# Substitutions in a minibinder against MJ0905

The target was the uncharacterized protein MJ0905 from Methanocaldococcus jannaschii.

Target sequence: MSLAFIDPMIIRSLNKSKLRKKILYLLYKMYPHGIYLSEISRRVRSDPSNVLGCLKGMNGRYNGHFSLIELGLVECVERGGVKIYKLTDYGKKIVEVLKDQDSDFIESLRW

Starting sequence of the 88-residue minibinder: MDFLERLWRAMRRAYRRSDPRRARRYLRRLQRVRGDPRAVEAIVEEMARDGEMAGLAEVYRELRREGGLTPARAVNVLVRQYRSLAAQ

Folding the sequences together gives this model.
Amino acid sequence: MSLAFIDPMIIRSLNKSKLRKKILYLLYKMYPHGIYLSEISRRVRSDPSNVLGCLKGMNGRYNGHFSLIELGLVECVERGGVKIYKLTDYGKKIVEVLKDQDSDFIESLRW
Amino acid sequence: MDFLERLWRAMRRAYRRSDPRRARRYLRRLQRVRGDPRAVEAIVEEMARDGEMAGLAEVYRELRREGGLTPARAVNVLVRQYRSLAAQ
Repeated sequence: MSLAFIDPMIIRSLNKSKLRKKILYLLYKMYPHGIYLSEISRRVRSDPSNVLGCLKGMNGRYNGHFSLIELGLVECVERGGVKIYKLTDYGKKIVEVLKDQDSDFIESLRW
Repeated sequence: MDFLERLWRAMRRAYRRSDPRRARRYLRRLQRVRGDPRAVEAIVEEMARDGEMAGLAEVYRELRREGGLTPARAVNVLVRQYRSLAAQ
């Protein structure tokens, strides 16, 4: 499968961040439902501040790379005053391509 | 045909048909106002009426409609895809 169809900034950001990949594949598993920051944090076993950085960042960046929301892969939806995070339709399509090339990583995840 | 493949082919066609100077001018305008959805949509409508830019407008609209992206995020993806092709 060629990655030529995928925005190279997505590839760069994910290759530098196992945490971004864990979040992305968790949200793919939950699609079309969103999940809360605290639940994401618990499942990927990372502090909420790091998870929020990967999701939203400061001005769309975290640790030198684009956040998942800035890339267009994830959206934040507010329901009853609570924020949930879910894949966009674009994000779902991207993950469907990427997961075929990441089967070993995905199999290593314990959730 | 898969959405990402359709989008990529549409983007390549749009890039080849666009005048580089005008395309870059439109993309800079879009980036400048990407936080204002009304302004973004107005510029995209202008592009849609410009024969050489209409393909870029269609890629934006596919990202909005089938990609489910906000105007700001659709502009981001459009600009990055254009710059990726221009760098080849």

All structures and binding outcomes described here were predicted computationally, and none was measured.

## Glu66Tyr

The Glu66Tyr mutant was expected to bind about as well as the parent, meaning the best design so far, here the starting sequence. In binder helix 4, Glu66 only grazed target Asp89, and tyrosine made similarly marginal contact with target Asp89 and Lys93. The substitution was not kept.

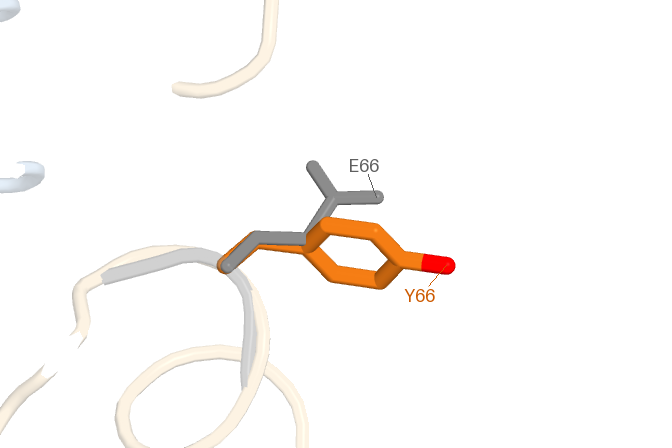
Glu66Tyr, with the old side chain gray and the new one orange; target residues, otherwise blue, are too distant to be drawn. The close-ups each come from a single predicted structure, whose polar contacts are dashed; the text follows the consensus of the predictions, so the two can differ.

## Arg80Pro

With Arg80Pro, predicted affinity fell sharply. In binder helix 5, Arg80 had lain against target Asp7, Met9 and Leu71, forming a salt bridge with Asp7 and a hydrogen bond to the Leu71 backbone. The mutant could not be placed reliably, possibly because proline, lacking an amide hydrogen, disrupted the helix.

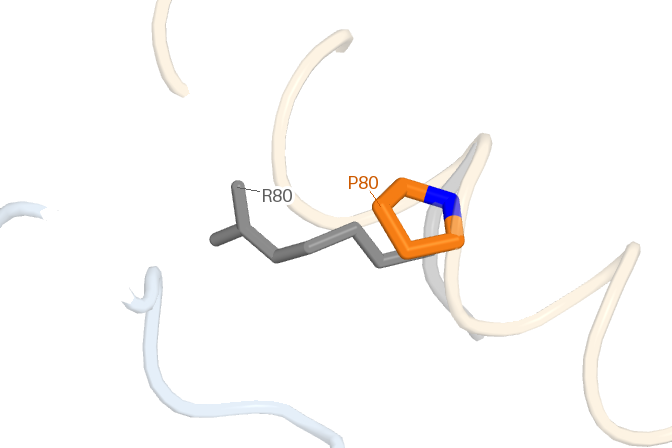
Arg80Pro, with the old binder superimposed on the new pose and no target residue near enough to draw.

## Glu66Arg

By the model's reckoning, Glu66Arg bound about as well as the parent, which was retained. Arginine, like glutamate, only brushed target Asp89, suggesting that charge mattered little here. A new contact between binder Leu4 and target Phe5 brought no evident benefit.

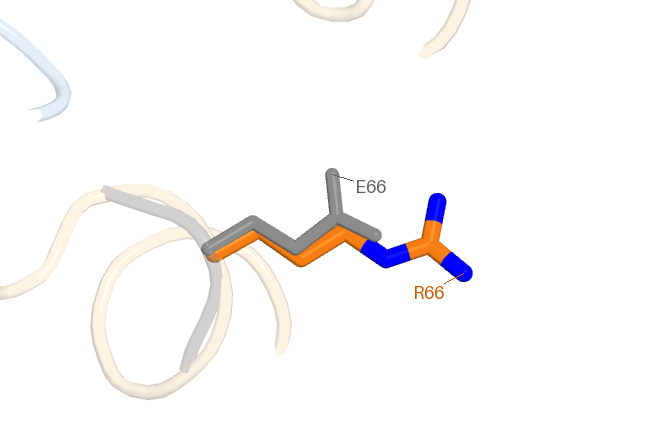
Glu66Arg, with no target residue near enough to draw.

## Arg80Ala

The predicted outcome of Arg80Ala was a loss of binding. Alanine gave up the arginine's interactions and scarcely reached target Asp7 and Glu70. Binder Arg34 lost its salt bridge to target Glu70, and binder Leu63 and Gly67 lost their contacts with target Tyr90. New packing of binder Trp8 against target Asp7 and Pro8, and binder Arg9 against target Phe5, apparently did not compensate.

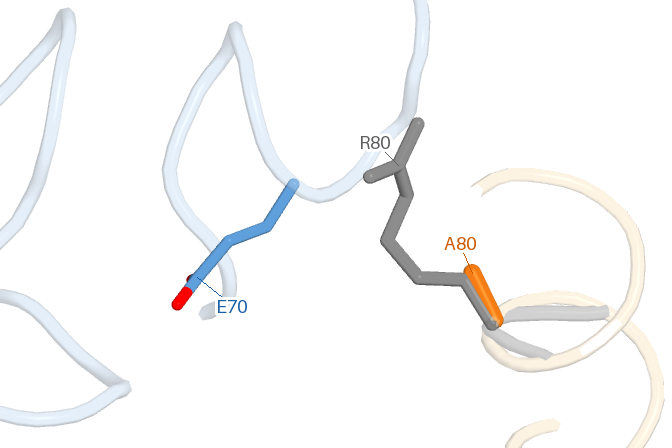
Arg80Ala beside target Glu70, with the old binder superimposed on the new pose.

## Trp8Leu

In silico, Trp8Leu lowered affinity greatly. Trp8, in binder helix 1, had covered target Ala4 and Phe5, whereas leucine reached only Phe5. Despite gains elsewhere, binder Leu4 also lost target Tyr90 and Lys93, and binder Leu69 lost target Thr88. The broad indole ring may have been needed to seat this helix.

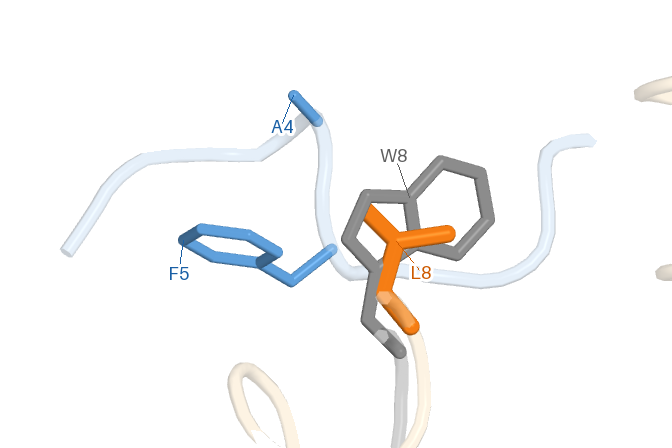
Trp8Leu with target Ala4 and Phe5.

## Arg80Asn

The modelled grip of Arg80Asn was much tighter than before, and this mutant became the parent. Asparagine kept only the contact with target Met9, while binder Trp8 gained target Asp7 and Pro8, and binder Gln81 gained target Asp7. Alanine had allowed the same Trp8 contacts, so these alone could not explain the improvement. A medium-sized residue may have let neighbouring side chains approach without the losses seen with alanine.

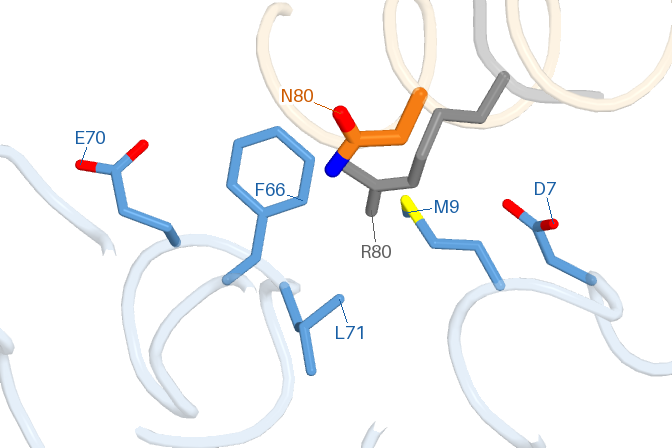
Arg80Asn with target Asp7, Met9, Phe66, Glu70 and Leu71.

## Asp2Arg

For Asp2Arg, binding was expected to be far weaker than the parent's. Asp2, in the binder's N-terminal loop, had rested against target Met1, but arginine found no stable partner. Contacts shifted elsewhere: binder Leu4 exchanged target Lys93 for Met1, binder Arg73 left target Ile69 for a salt bridge with target Glu75, and binder Arg34 lost its bridge to target Glu70. The charge reversal may have altered how the binder sat.

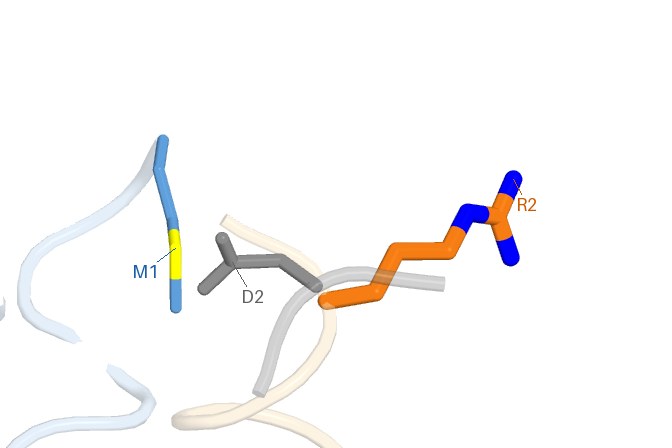
Asp2Arg with target Met1.

## Gly68Ala

With Gly68Ala, computed affinity dropped steeply. Gly68, in the loop following binder helix 4, had only skimmed target Asp89, yet the mutant had no dependable binding mode. That contact did not explain the loss; the turn may have required backbone angles accessible mainly to glycine.

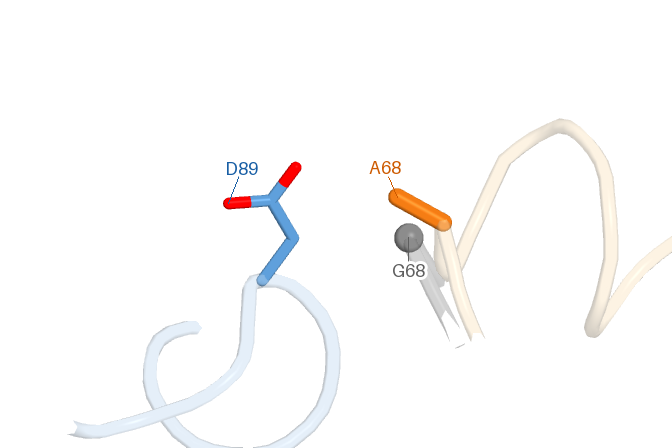
Gly68Ala with target Asp89.

## Glu5Arg

The model rated Glu5Arg a much weaker binder than the parent. Glu5, in binder helix 1, had leaned on target Phe5, and with arginine the placement of the binder became uncertain. Added positive charge in an already arginine-rich helix was a possible cause.

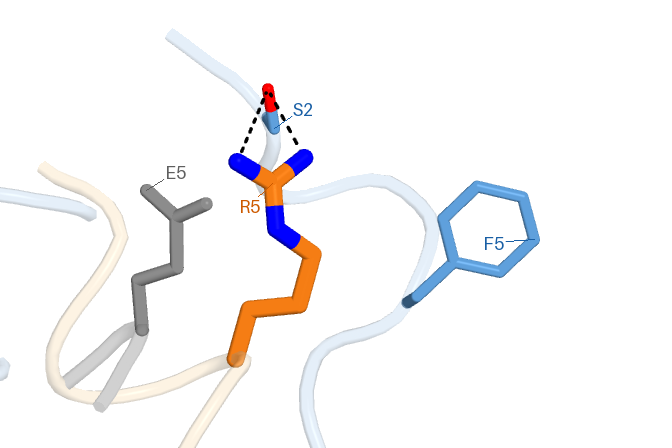
Glu5Arg with target Ser2 and Phe5.

## Arg73Leu

The computed outcome of Arg73Leu was no real change in binding, and it was not kept. In binder helix 5, leucine preserved packing against target Ile69 and added target Glu75, but lost the arginine's hydrogen bond to the Ile69 backbone and salt bridge with target Glu70. Binder Asn76 moved its hydrogen bond from Glu70 to that backbone, perhaps compensating, while binder Asn80 lost target Met9.

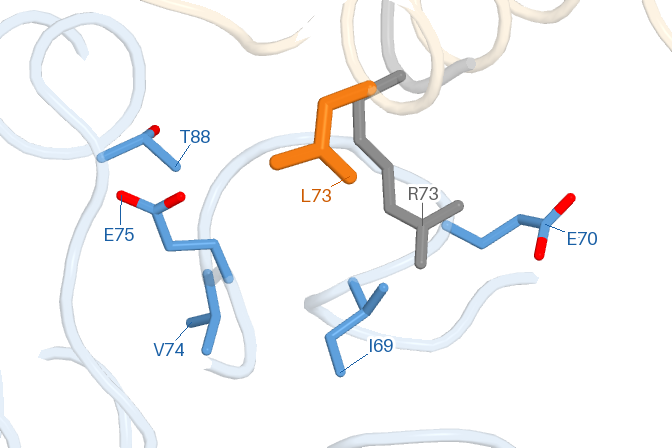
Arg73Leu with target Ile69, Glu70, Val74, Glu75 and Thr88.

## Ser84Ile

In silico, Ser84Ile reduced affinity severely. Ser84, late in binder helix 5, had hydrogen-bonded to target Asp7, and the mutant yielded no trustworthy complex. A bulky hydrocarbon side chain cannot make that bond and was probably a poor neighbour for the carboxylate.

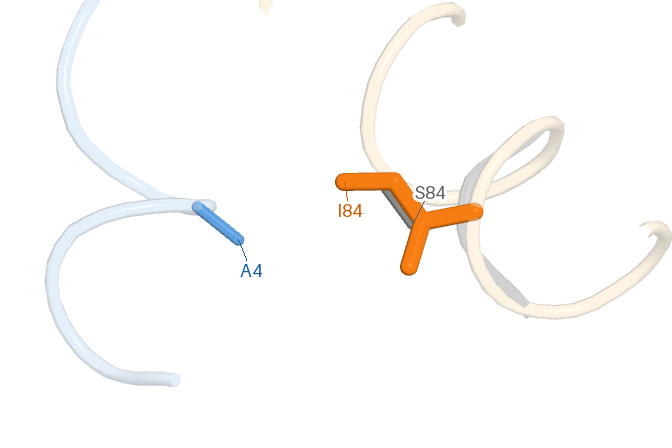
Ser84Ile beside target Ala4, with the old binder superimposed on the new pose.

## Asn80Ile

The predicted grip of Asn80Ile was slightly tighter, and it became the parent. Asparagine had contacted target Met9 alone, whereas isoleucine also reached target Phe66 and Leu71, a hydrophobic patch suited to a branched aliphatic residue. Target Glu70 lost its salt bridges with binder Arg34 and Arg73 and its hydrogen bond with binder Asn76, which may have limited the gain.

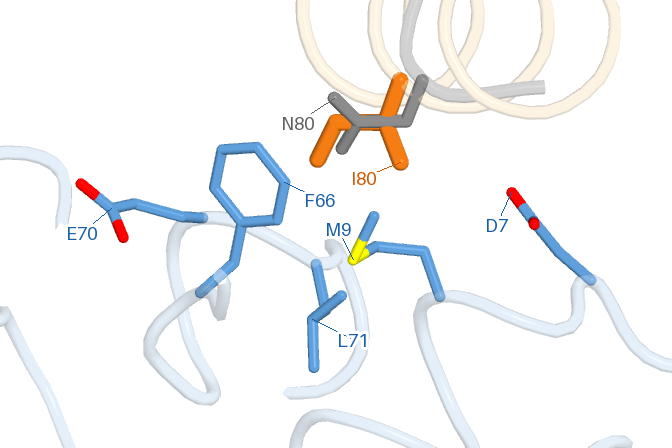
Asn80Ile with target Asp7, Met9, Phe66, Glu70 and Leu71.

## Asn76Lys

For Asn76Lys, binding was expected to be slightly stronger than the parent's, and the substitution was carried forward alongside Ile80. Asn76, in binder helix 5, had been left with only glancing contact to target Glu70. Lysine lay against both target Phe66 and Glu70, so its longer reach probably helped. Its charge may also have suited the glutamate, although no salt bridge was seen.

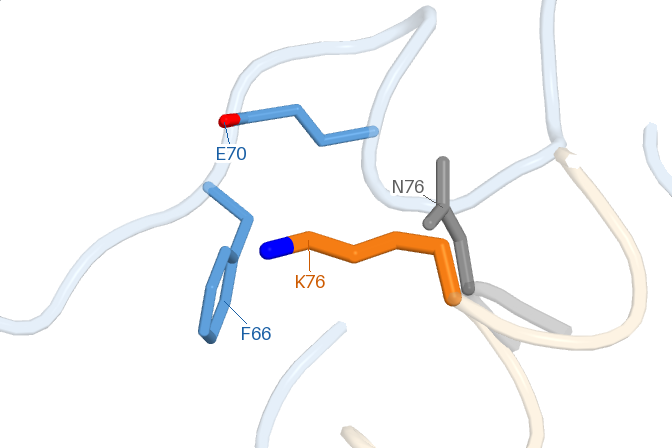
Asn76Lys with target Phe66 and Glu70.

## Glu66Asn

With Glu66Asn, predicted affinity stayed about where it was, and the parent was retained. Binder residue 66 hydrogen-bonded to target Lys93 through its backbone both before and after. As with tyrosine and arginine, the side chain seemed to contribute little.

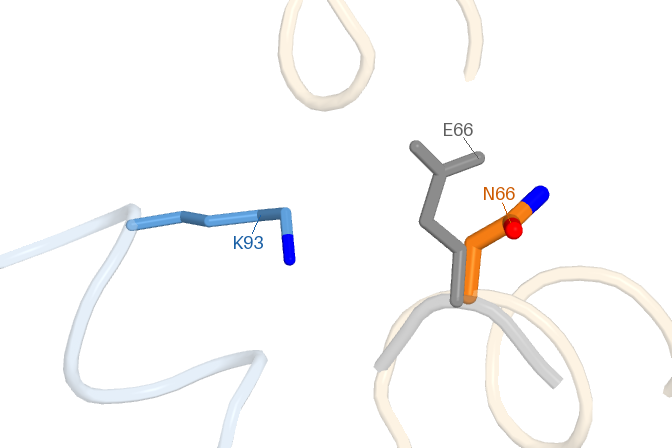
Glu66Asn with target Lys93.

## Arg83Leu

By the model's reckoning, Arg83Leu was about as good a binder as the parent, and it was not adopted. Arg83, in binder helix 5, had made only faint contact with target Tyr62 and Phe66, and leucine made none consistently, suggesting a peripheral position. Binder Arg73 shifted from target Ile69 to Glu75.

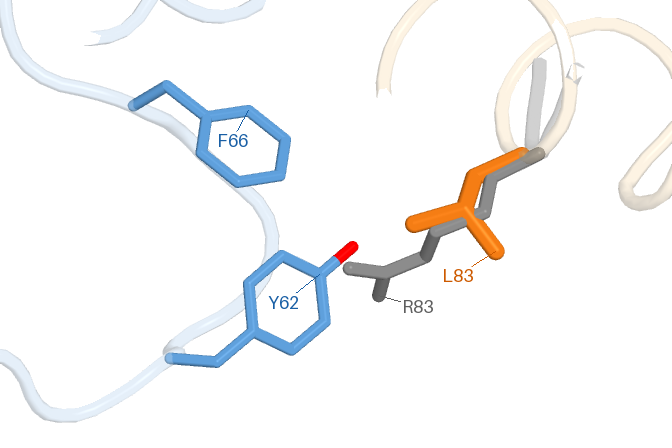
Arg83Leu with target Tyr62 and Phe66.

## Glu5Val

The modelled outcome of Glu5Val was essentially unchanged binding, so the parent stood. Valine preserved the contact with target Phe5 and added target Met1. Binder position 5 thus appeared not to need an acid, and the earlier loss more likely reflected arginine's length or positive charge.

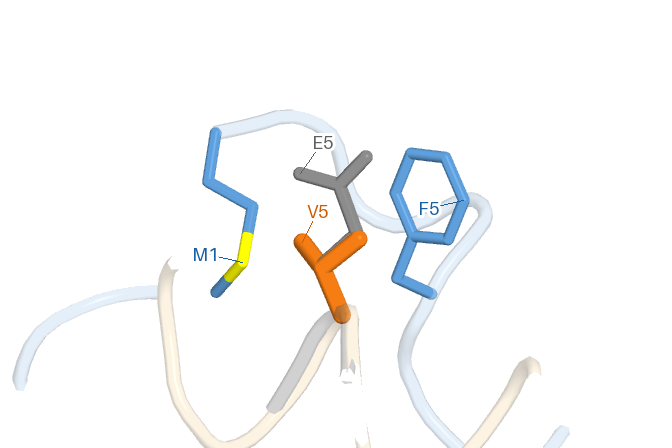
Glu5Val with target Met1 and Phe5.

## Gly67Ala

In silico, Gly67Ala lowered affinity by a wide margin. Gly67, at the end of binder helix 4, had formed a backbone-to-backbone hydrogen bond with target Tyr90; alanine merely rested against that residue. The methyl group probably kept the backbones apart. Elsewhere, binder Arg83 gained target Tyr62 and binder Arg73 lost target Ile69.

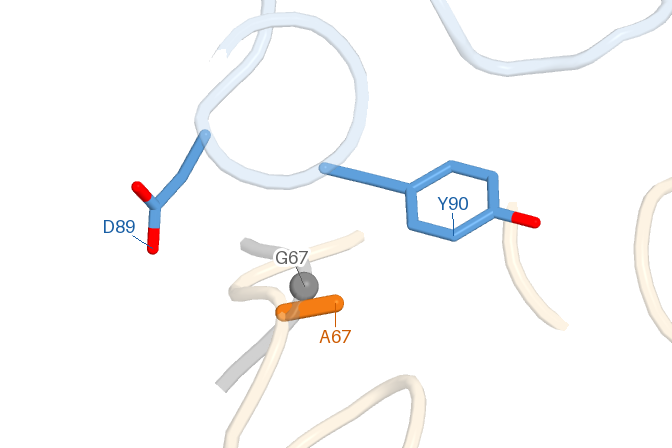
Gly67Ala with target Asp89 and Tyr90.

## Lys76His

The computed grip of Lys76His was slightly looser than the parent's. Histidine kept the contacts with target Phe66 and Glu70 and added a hydrogen bond to the Glu70 backbone, while binder Glu5 gained target Met1. These contacts did not account for the decline, which may have reflected the loss of lysine's charge or flexibility.

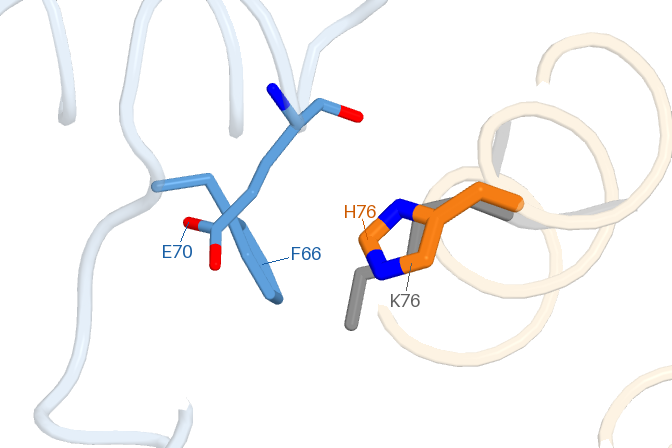
Lys76His with target Phe66 and Glu70.

## Asp2Met

For Asp2Met, binding was expected to be on par with the parent's, and the substitution was not kept. Methionine retained target Met1 and reached target Val97, and binder Glu5 also met target Met1. Binder position 2 therefore seemed to tolerate a neutral residue, although it had not tolerated arginine.

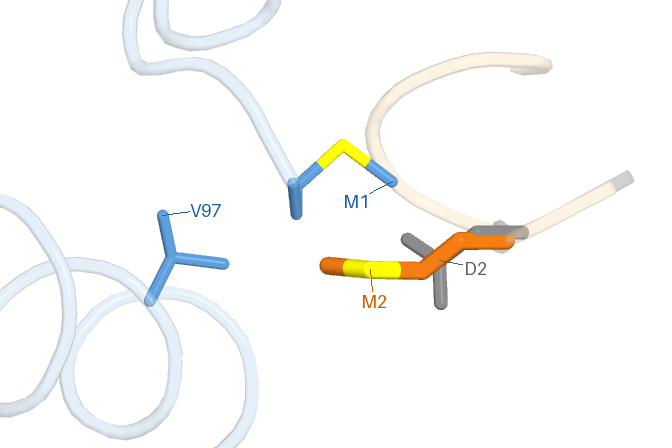
Asp2Met with target Met1 and Val97.

## Asn76Lys/Arg80Ile

The best design overall was Asn76Lys/Arg80Ile, reached by way of Arg80Asn. It was predicted to bind far better than the starting design, with a confidently modelled interface.

Final sequence: MDFLERLWRAMRRAYRRSDPRRARRYLRRLQRVRGDPRAVEAIVEEMARDGEMAGLAEVYRELRREGGLTPARAVKVLVIQYRSLAAQ

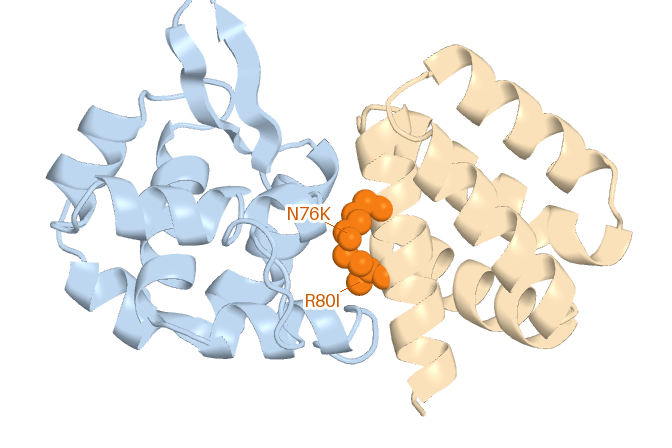
The final complex, with the target pale blue, the binder pale orange and the Asn76Lys/Arg80Ile side chains as orange spheres.

The predictions favored a largely hydrophobic interface. In binder helix 1, it relied on a large aromatic, Trp8, against target Phe5, Asp7 and Pro8, with the aliphatic binder Leu4 against target Met1, Tyr90, Lys93 and Ile94. Binder Leu63, Leu69 and Val77 also surrounded target Tyr90, although these aliphatic residues were never varied. In binder helix 5, the predictions favored a medium-sized residue at position 80, preferably isoleucine, against target Met9, Phe66 and Leu71. They also favored lysine at binder position 76 beside target Phe66 and Glu70, and a small hydrogen-bond donor, serine, at binder position 84 facing target Asp7.

On the binder, the predictions argued against replacing Gly67 or Gly68 even with alanine, and against leucine at 8, proline or alanine at 80, isoleucine at 84, and arginine at 2, 5 or 80. Binder positions 66, 73 and 83 tolerated the substitutions tried, and preserving salt bridges appeared to matter less than side-chain fit and close backbone approach to target Tyr90.